Side-chain replacements in a minibinder against a ribosomal-protein-alanine N-acetyltransferase

The target, ribosomal-protein-alanine N-acetyltransferase from Rhodospirillales (possibly one domain of the protein), has the sequence: MEVDKKLFNVEALVGSSTIYTQLSEMHKICFGLSPKRRWSSNVFSSLFKAPGSVGFIALDLNGEAIGFLLARITIDEGELITLCVLPSARREGVATELFTEFKLLLKTPNRIFLEVSVDNTPAQKLYQSLGFSEVGRREGYYQSNNGKSDALILMYGL

The starting design, a 65-residue minibinder, has the sequence: QIDEEAIIKAFVEFQKNMRAFVSALASGVSRDSPEGEKLFEEFMDSEEEFAKVLAENGEPFPPNQ

Predicted complex (target, then binder):
Amino acid sequence: MEVDKKLFNVEALVGSSTIYTQLSEMHKICFGLSPKRRWSSNVFSSLFKAPGSVGFIALDLNGEAIGFLLARITIDEGELITLCVLPSARREGVATELFTEFKLLLKTPNRIFLEVSVDNTPAQKLYQSLGFSEVGRREGYYQSNNGKSDALILMYGL
Amino acid sequence: QIDEEAIIKAFVEFQKNMRAFVSALASGVSRDSPEGEKLFEEFMDSEEEFAKVLAENGEPFPPNQ
């Protein structure tokens, strides 16, 4: 590695009630300022049980969780469900390493897609730096003309 | 209690339709064509169904999905 000392390690997630609680707490911290709530441990448990679900968790040198990635793999394509890095651990390459570990599960050429709110500029910039480009847009919900977000559909690998 | 089966089913359907829409765009189908519009509607409908199933279980649809 060009930088000899990483401040964290990335591991594959193994589902457990303890892990789902940790994911829920990190998700709350990442999105807790929004009135649009974040998922409970039960939702993470349900999504992780979906066929093809995979996850990765980033742990600091003390073994504390500082980020995670949840995705699904269908044949040679992936969907990134969510990616969360705690504010205290940002700008340390955590998201890049989580994404790198996920990419290693896919054969080449690989395609990964995701949906991100147009209002989430930091996430958009992160995904663009990881090599994602916009391939479409989802307009907001029906009668949404007062601030419900459109979403960008981004794709890696074409 | 949470209805895991309903959540998983709606999630899988949403992802299937999102994948179909994205794949069509990547293969050159125009977003504005009849096929593009149909695939978009199926994607939207299944995403809204997933959001509805989450809401019925006391869960929001996260902003960055």
């Amino acid at each position: 590695m060009e930088v000899d000392k990483k401040l964290f390690n990335v591991e594959a997630l193994v589902g457990s009630s303890t892990i789902y609680t940790q994911l829920s707490e990190m998700h709350k911290i990442c999105f807790g300022l929004s009135p649009k709530r974040r998922w409970s441990s039960n939702v993470f448990s349900s999504l992780f049980k979906a066929p093809g679900s995979v996850g990765f968790i980033a742990l600091d040198l003390n073994g504390e969780a500082i980020g995670f990635l949840l995705a699904r793999i269908t044949i040679d394509e992936g969907e990134l469900i969510t990616l969360c890095v705690l504010p205290s651990a940002r700008r340390e390459g955590v998201a890049t390493e989580l994404f790198t570990e996920f990419k290693l599960l896919l054969k080449t050429p690989n395609r990964i897609f995701l949906e991100v709110s147009v209002d989430n500029t930091p996430a958009q910039k992160l995904y663009q730096s990881l090599g994602f480009s916009e391939v479409g847009r989802r307009e907001g919900y029906y009668q949404s003309n007062n601030g419900k977000s459109d979403a960008l559909i981004l794709m890696y690998g074409l | 209690q949470i209805d895991e089966e309903a959540i998983i089913k709606a999630f899988v359907e949403f992802q299937k339709n999102m994948r179909a829409f994205v794949s069509a765009l990547a293969s050159g189908v125009s977003r504005d064509s009849p096929e593009g519009e149909k695939l978009f509607e199926e994607f939207m409908d299944s995403e809204e169904e997933f959001a509805k199933v989450l809401a019925e279980n006391g869960e929001p649809f996260p902003p960055n999905q």

The site on the target comprises a loop around Trp39, a helical stretch from Asn42 to Lys49, and strands that mix hydrophobic residues (Ile81, Phe113, Ile153, Met155) with charged ones (Arg72, Glu79, Glu115, Arg138). Tyr141 and Tyr142 lie in an adjoining loop. The binder meets this surface with two helices, its N-terminal segment and a C-terminal loop. All structures here are predicted, and all outcomes are computed from their interfaces rather than measured.

Each step makes one replacement in the template, the highest-ranking design at that point, and is judged against it. Replaced residues always belong to the binder, and the residues they contact belong to the target.

Step 1. Pro63 to Ala alters a residue of the C-terminal loop that only grazes the target's Arg37. The variant ranks level with the template, which is kept. Ala63 brushes Leu33 and Arg37, while the binder's Glu48 loses a hydrogen bond to the target's Tyr142. Neither the proline ring nor that bond appears to contribute much.

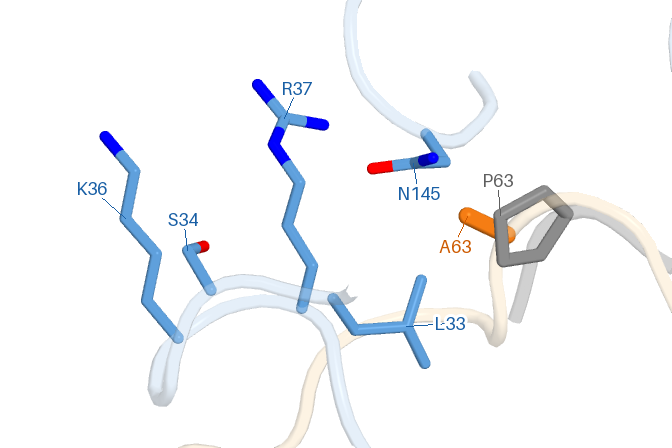
Pro63 to Ala near the target's Leu33 and Arg37, with the old side chain in gray, the new one in orange and target residues in blue. The close-ups each come from a single predicted structure, whose polar contacts are dashed; only those that persist from model to model count as bonds in the text.

Step 2. Pro62 to Val changes the preceding residue, whose ring rests against the target's Trp39. By the model, this variant is far less likely to bind, and it is set aside. It cannot be placed reliably on the target. Valine is similarly small and nonpolar, so the loss may lie in proline's restraint of the backbone or in the fit of its ring against tryptophan.

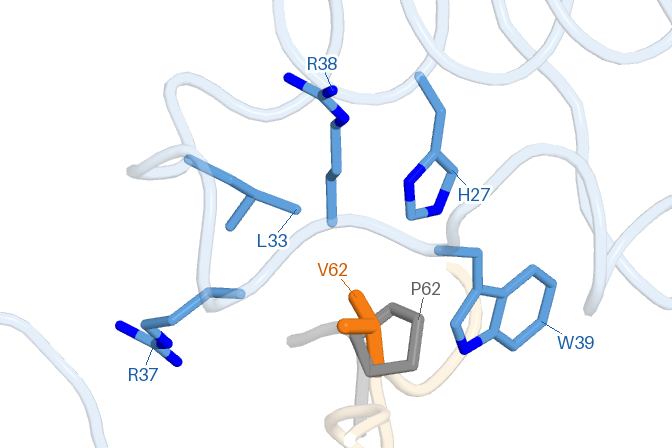
Pro62 to Val, shown with the target's Arg37, Arg38 and Trp39.

Step 3. Gln15 to Asp affects a side chain of the first helix that lies against the target's Arg72 and Glu79 and hydrogen-bonds to both. The variant ranks lower and is discarded. Its position on the target is uncertain. Glutamine can both donate and accept hydrogen bonds, whereas the shorter aspartate only accepts them and would probably bring a negative charge close to Glu79.

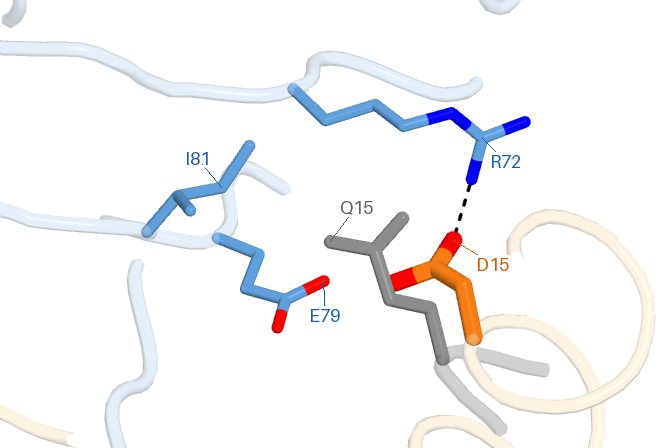
Pro62 aside, Gln15 to Asp is shown with the target's Arg72, Glu79 and Ile81.

Step 4. Glu4 to Gln neutralizes a residue at the start of the first helix, where it forms a salt bridge with the target's Lys49, hydrogen-bonds to Ser45 and touches Ser46. The replacement is predicted to be tolerated, without a gain, so the template stands. Gln4 hydrogen-bonds to Ser45, Ser46 and Lys49, which plausibly compensates for the salt bridge. The binder's Glu48 also parts from the target's Tyr142, at no evident cost.

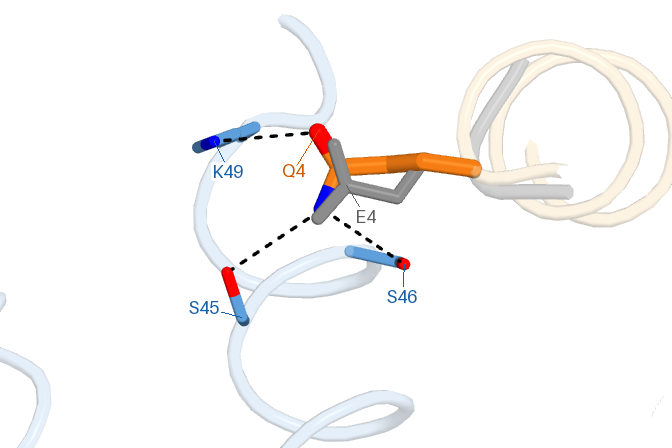
Glu4 to Gln beside the target's Ser45, Ser46 and Lys49.

Step 5. Phe61 to Asn exchanges a loop residue that has only marginal contact with the target's Trp39. The result is inferior by the score and is not retained. No dependable bound arrangement emerges. So faint a contact does not explain the loss, although the aromatic ring may help to organize the binder's own loop.

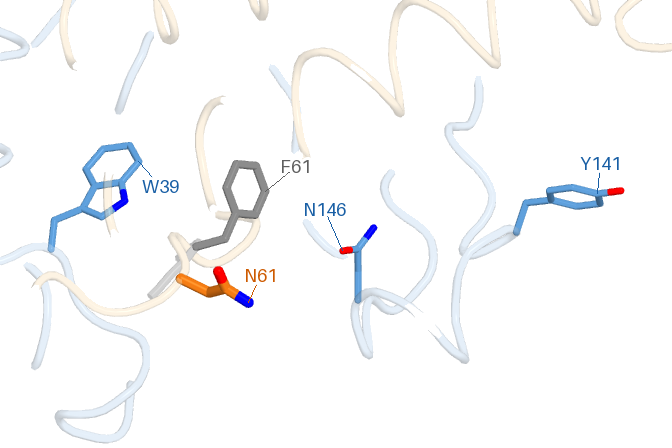
Phe61 to Asn, with the target's Trp39, Tyr141 and Asn146.

Step 6. Phe11 to Lys concerns a ring on the first helix that sits among the target's Leu47, Ala50, Ile81 and Arg72. The variant ranks far lower, leaving the template unchanged. The model finds no convincing placement for it. Lysine would presumably carry a charge into a largely hydrophobic patch, and next to the like charge of Arg72.

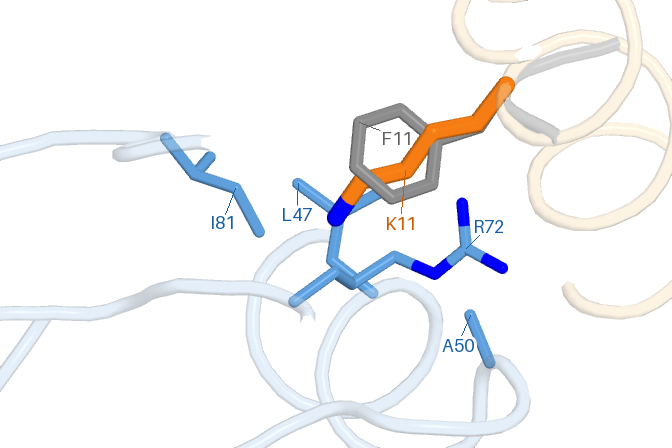
Phe11 to Lys, with the variant laid onto the earlier design's pose among the target's Leu47, Ala50, Arg72 and Ile81.

Step 7. Pro62 to Lys returns to the proline that lies against the target's Trp39. This replacement is predicted to be severely damaging and is dropped. Again the complex is poorly defined. Since a small branched residue and a long charged one fare alike, the likelier cause is removal of proline itself.

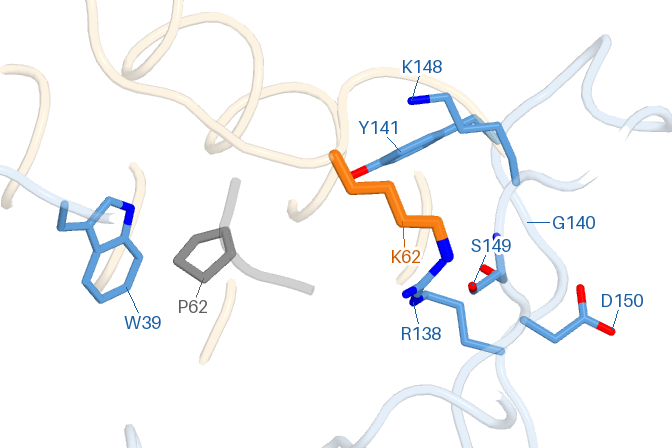
Pro62 to Lys, with the variant superposed on the earlier design's pose near the target's Trp39, Arg138 and Tyr141.

Step 8. Glu47 to Pro falls within the second helix, where the glutamate forms a salt bridge with the target's Arg138 while lying close to the like-charged Glu115. By the score the variant is greatly inferior, and the template is kept. Its binding mode is unresolved. Proline removes the charge and, lacking a backbone amide hydrogen, may also distort the helix; this step cannot separate the two effects.

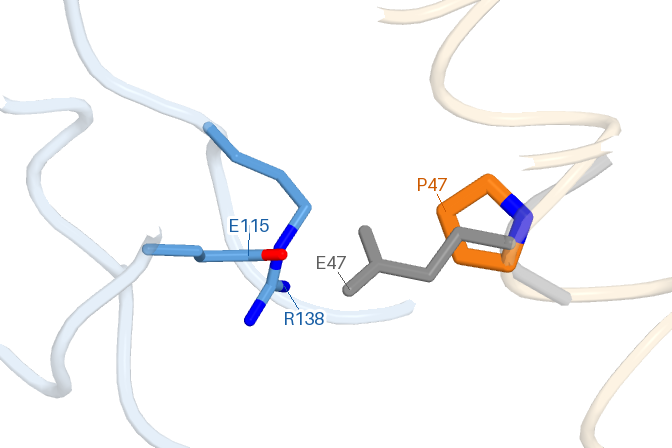
Glu47 to Pro, with the variant laid onto the earlier design's pose by the target's Glu115 and Arg138.

Step 9. Ile2 to Phe enlarges a residue of the N-terminal segment that touches the target's Asn42. The variant ranks higher and becomes the template. Phe2 retains Asn42 and reaches Val43, so the broader ring probably covers more of the target's helix. Elsewhere the binder's Phe61 gains contact with the target's Tyr142, while its Ile8 leaves Lys49 and its Glu48 loses the hydrogen bond to Tyr142.

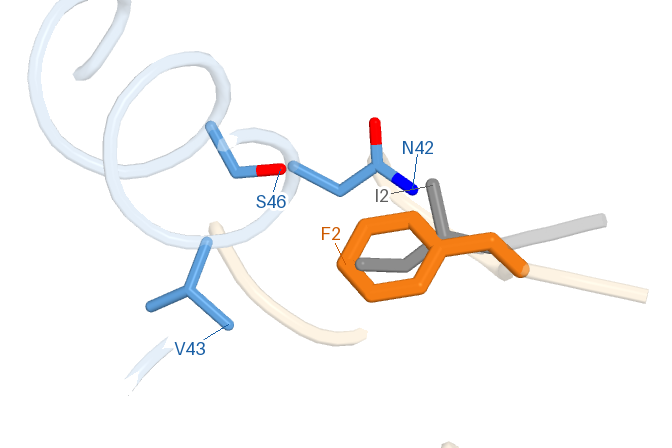
Ile2 to Phe against the target's Asn42, Val43 and Ser46.

Step 10. Glu47 to Lys reverses the charge that pairs with the target's Arg138 and neighbors its Glu115. The model finds the variant much less likely to bind, and it is not adopted. Lys47 does form a salt bridge with Glu115, touch Tyr141 and hydrogen-bond to Tyr142, but it abandons Arg138. The binder's Phe21 also loses the target's Ile153, and its Asn64 a backbone hydrogen bond to Asn120. The new pairing apparently cannot substitute for the one with Arg138.

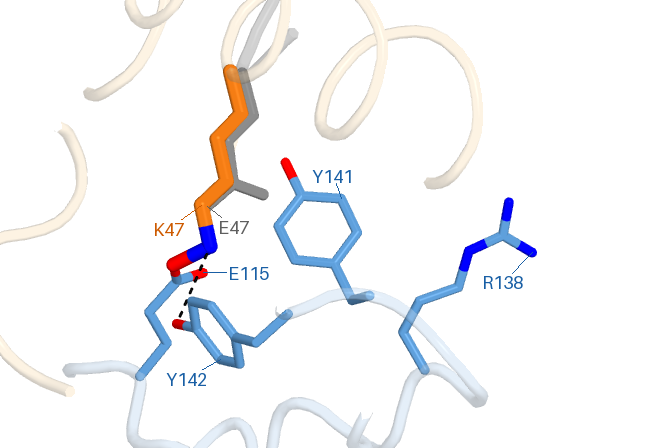
Glu47 to Lys among the target's Glu115, Arg138, Tyr141 and Tyr142.

Step 11. Pro60 to Ile modifies a loop residue that nestles against the target's Lys36, Arg38 and Trp39 and makes a backbone hydrogen bond to Trp39. The variant ranks far below the template, which is retained. Ile60 keeps the hydrogen bond and touches Lys36 and Arg37, but no longer lies against Arg38 or Trp39; the binder's Phe61 also leaves Tyr142. The backbone bond thus seems insufficient without the shape and rigidity of proline.

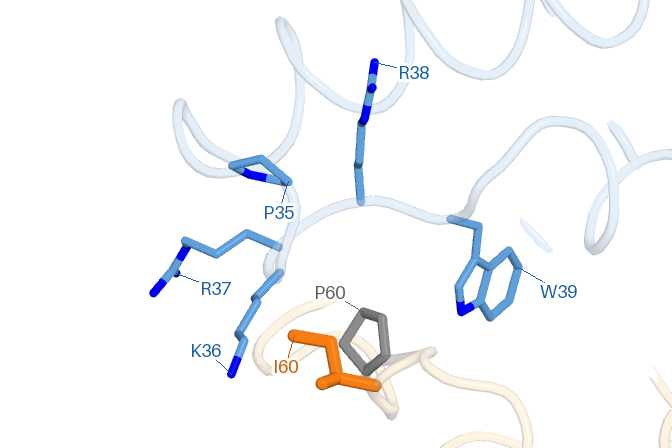
Pro60 to Ile along the target's loop from Pro35 to Trp39.

Step 12. Met18 to Phe involves a side chain of the first helix that lies over the target's Phe113, Leu114 and Glu115. The replacement is predicted to be advantageous and is carried forward. Phe18 preserves those contacts and adds Ile153, suggesting that a flat, rigid ring fills this strand surface better than a flexible chain. The binder's Pro60 gains contact with the target's Arg37, whereas its Phe61 and Asn64 lose Tyr142 and Asn120, respectively.

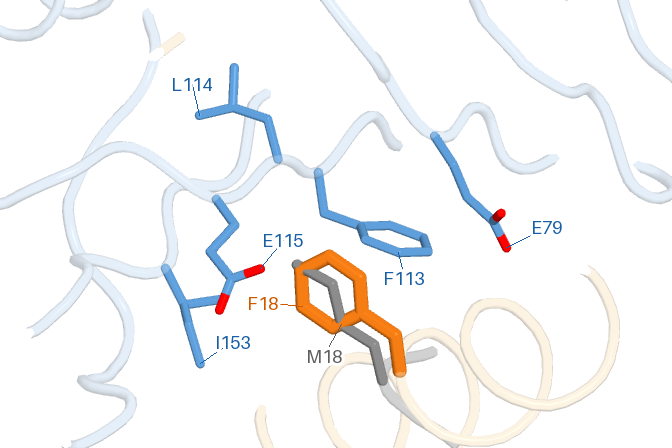
Met18 to Phe over the target's Phe113, Leu114, Glu115 and Ile153.

Step 13. Glu47 to Asp shortens by one methylene group the side chain that forms the salt bridge with the target's Arg138. Despite the conserved charge, the variant is far inferior by the score and is discarded. The model cannot settle its position. Taken with the proline and lysine variants, this suggests that pairing with Arg138 requires both a negative charge and the reach of glutamate.

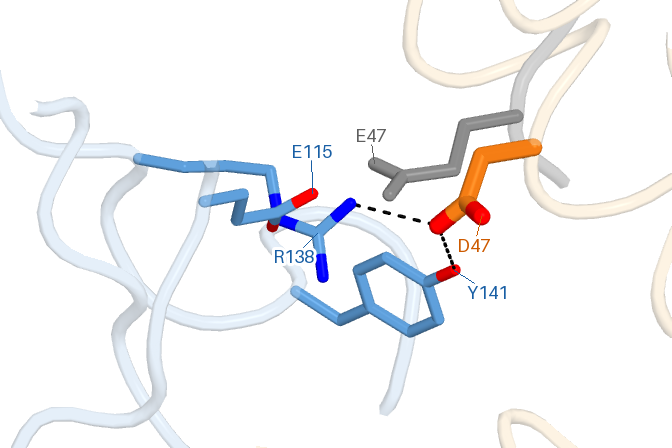
Glu47 to Asp, shown with the target's Glu115, Arg138 and Tyr141.

Step 14. Phe2 to Ser puts a small polar residue in place of the ring that covers the target's Asn42 and Val43. Binding is less likely by the model, so Phe2 stays. Ser2 makes no persistent contact with the target, consistent with a need for nonpolar bulk at this position.

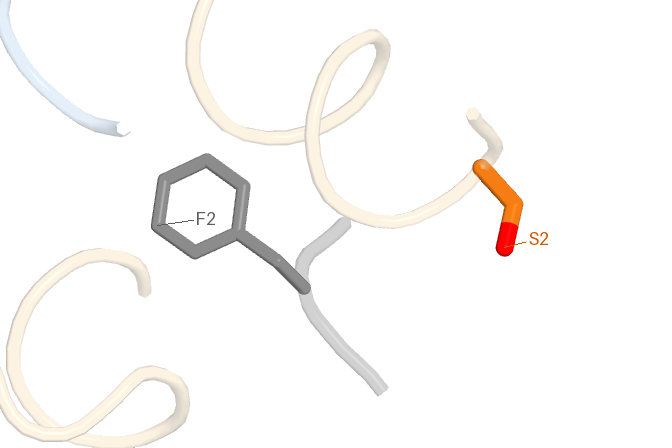
Phe2 to Ser, with the old binder laid onto the new pose and no target residue close enough to be drawn.

Step 15. Met44 to Phe changes a residue of the second helix that contacts the target's Tyr141. The variant is superior by the score and serves as the new template. Phe44 stays against Tyr141 and also meets Arg138. An aromatic face can associate favorably with both tyrosine and arginine, which may account for the gain.

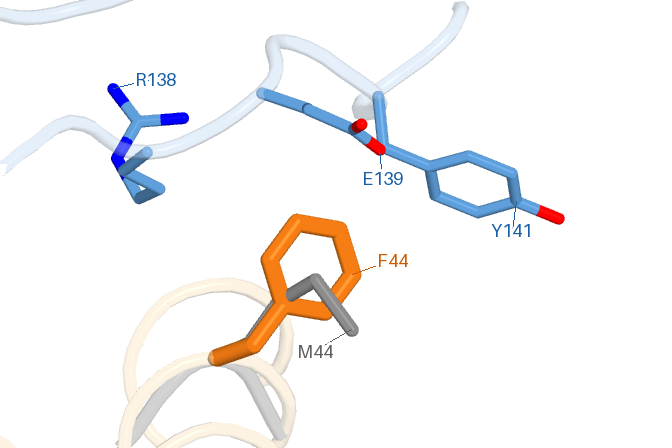
Met44 to Phe beside the target's Arg138, Glu139 and Tyr141.

Step 16. Gln15 to His revisits the residue that hydrogen-bonds to the target's Arg72 and Glu79. The ranking is essentially unchanged, and glutamine is kept. His15 maintains the bond to Glu79 but loses Arg72. Elsewhere the binder's Ala26 meets the target's Arg111, and its Glu47 gains a salt bridge with Lys148. Those gains may offset the loss, but the contrast with aspartate suggests that donating a hydrogen bond to Glu79 is the more important function.

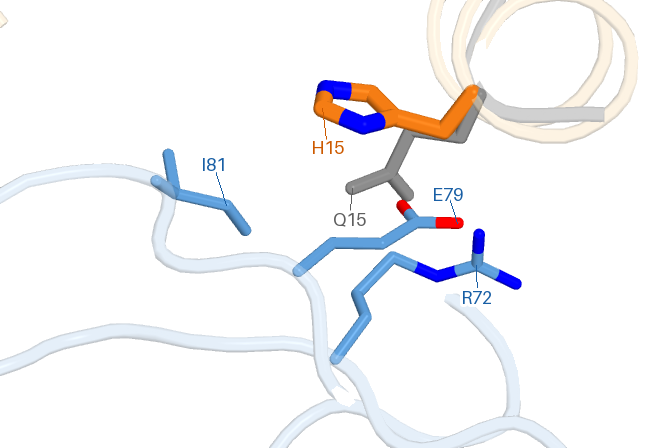
Gln15 to His near the target's Arg72, Glu79 and Ile81.

Step 17. Pro62 to Phe substitutes an aromatic ring for the proline resting on the target's Trp39. The variant ranks lower and goes no further. Phe62 lies against His27 and Arg37 instead, and the binder's Pro63 now touches the target's Glu115, Val116 and Ser117. The loop appears to rearrange, and its new contacts seemingly do not repay the loss of proline against Trp39.

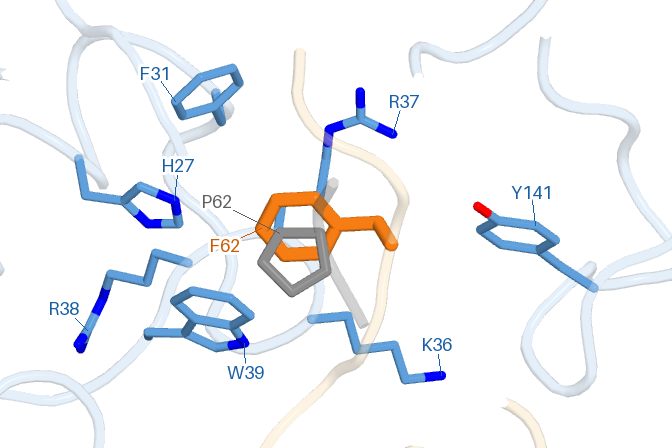
Pro62 to Phe, with the target's His27, Arg37 and Trp39.

Step 18. Phe2 to Ile restores the original residue where the ring spans the target's Asn42 and Val43. The reversion is predicted to be damaging, and the template is unaltered. Ile2 touches Asn42 alone; at the target's Ser46, the binder's Ile7 gains a contact and its Glu4 loses a hydrogen bond. The result mirrors step 9 and supports the inference that reaching Val43 is useful.

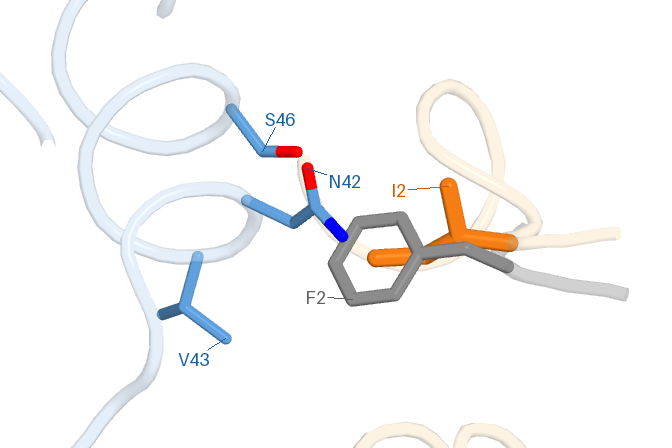
Phe2 to Ile next to the target's Asn42, Val43 and Ser46.

Step 19. Glu4 to Tyr replaces the side chain that, in the present template, hydrogen-bonds to the target's Ser46 and forms a salt bridge with Lys49. The model rates the variant less likely to bind, and glutamate remains. Tyr4 lies against Asn42 and hydrogen-bonds to it, giving up Ser46 and Lys49, although the binder's Ile7 gains contact with Ser46. Because glutamine was tolerated, the loss probably reflects departure from these partners more than removal of charge.

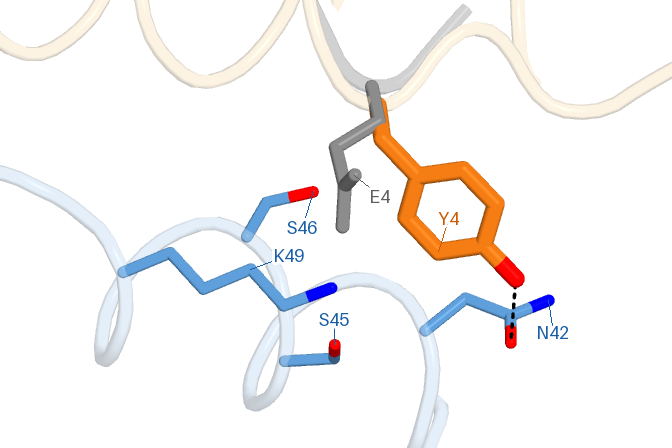
Glu4 to Tyr, with the target's Asn42, Ser45, Ser46 and Lys49.

The best design overall is the template from step 15, which carries Ile2 to Phe, Met18 to Phe and Met44 to Phe. It ranks far higher than the starting design, and its interface is predicted with confidence.

Its sequence is: QFDEEAIIKAFVEFQKNFRAFVSALASGVSRDSPEGEKLFEEFFDSEEEFAKVLAENGEPFPPNQ

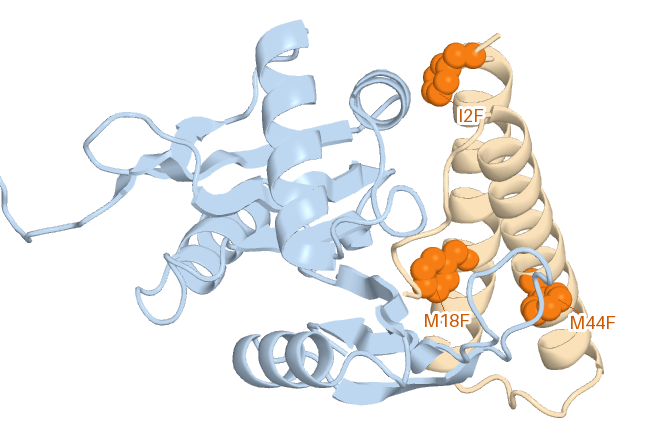
The final complex, with the target in pale blue, the binder in pale orange and the side chains that differ from the start as orange spheres.

Against this target, the predictions favor aromatic side chains that extend an existing contact. Phenylalanine is preferred at binder position 2, over the target's Asn42 and Val43; at 18, between Phe113 and Ile153; and at 44, against Arg138 and Tyr141. The binder's Phe11 is best kept in the patch formed by the target's Leu47, Ala50 and Ile81, and its Phe61 is preferred to asparagine for reasons the contacts leave unclear.

Among the polar positions, the predictions favor glutamate at binder position 47 for the target's Arg138, a hydrogen-bond donor such as glutamine or histidine at 15 for Glu79, and glutamate or glutamine at 4 for Ser46 and Lys49. In the binder's C-terminal loop they favor proline at 60 and 62, against the target's Trp39, while position 63 accepts alanine. They disfavor lysine at 11, aspartate at 15, a smaller residue at 2, and any of the changes tried at 47, 60 or 62. Aromatic bulk is likewise to be avoided where, as at 4 and 62, it draws a side chain away from its established partners.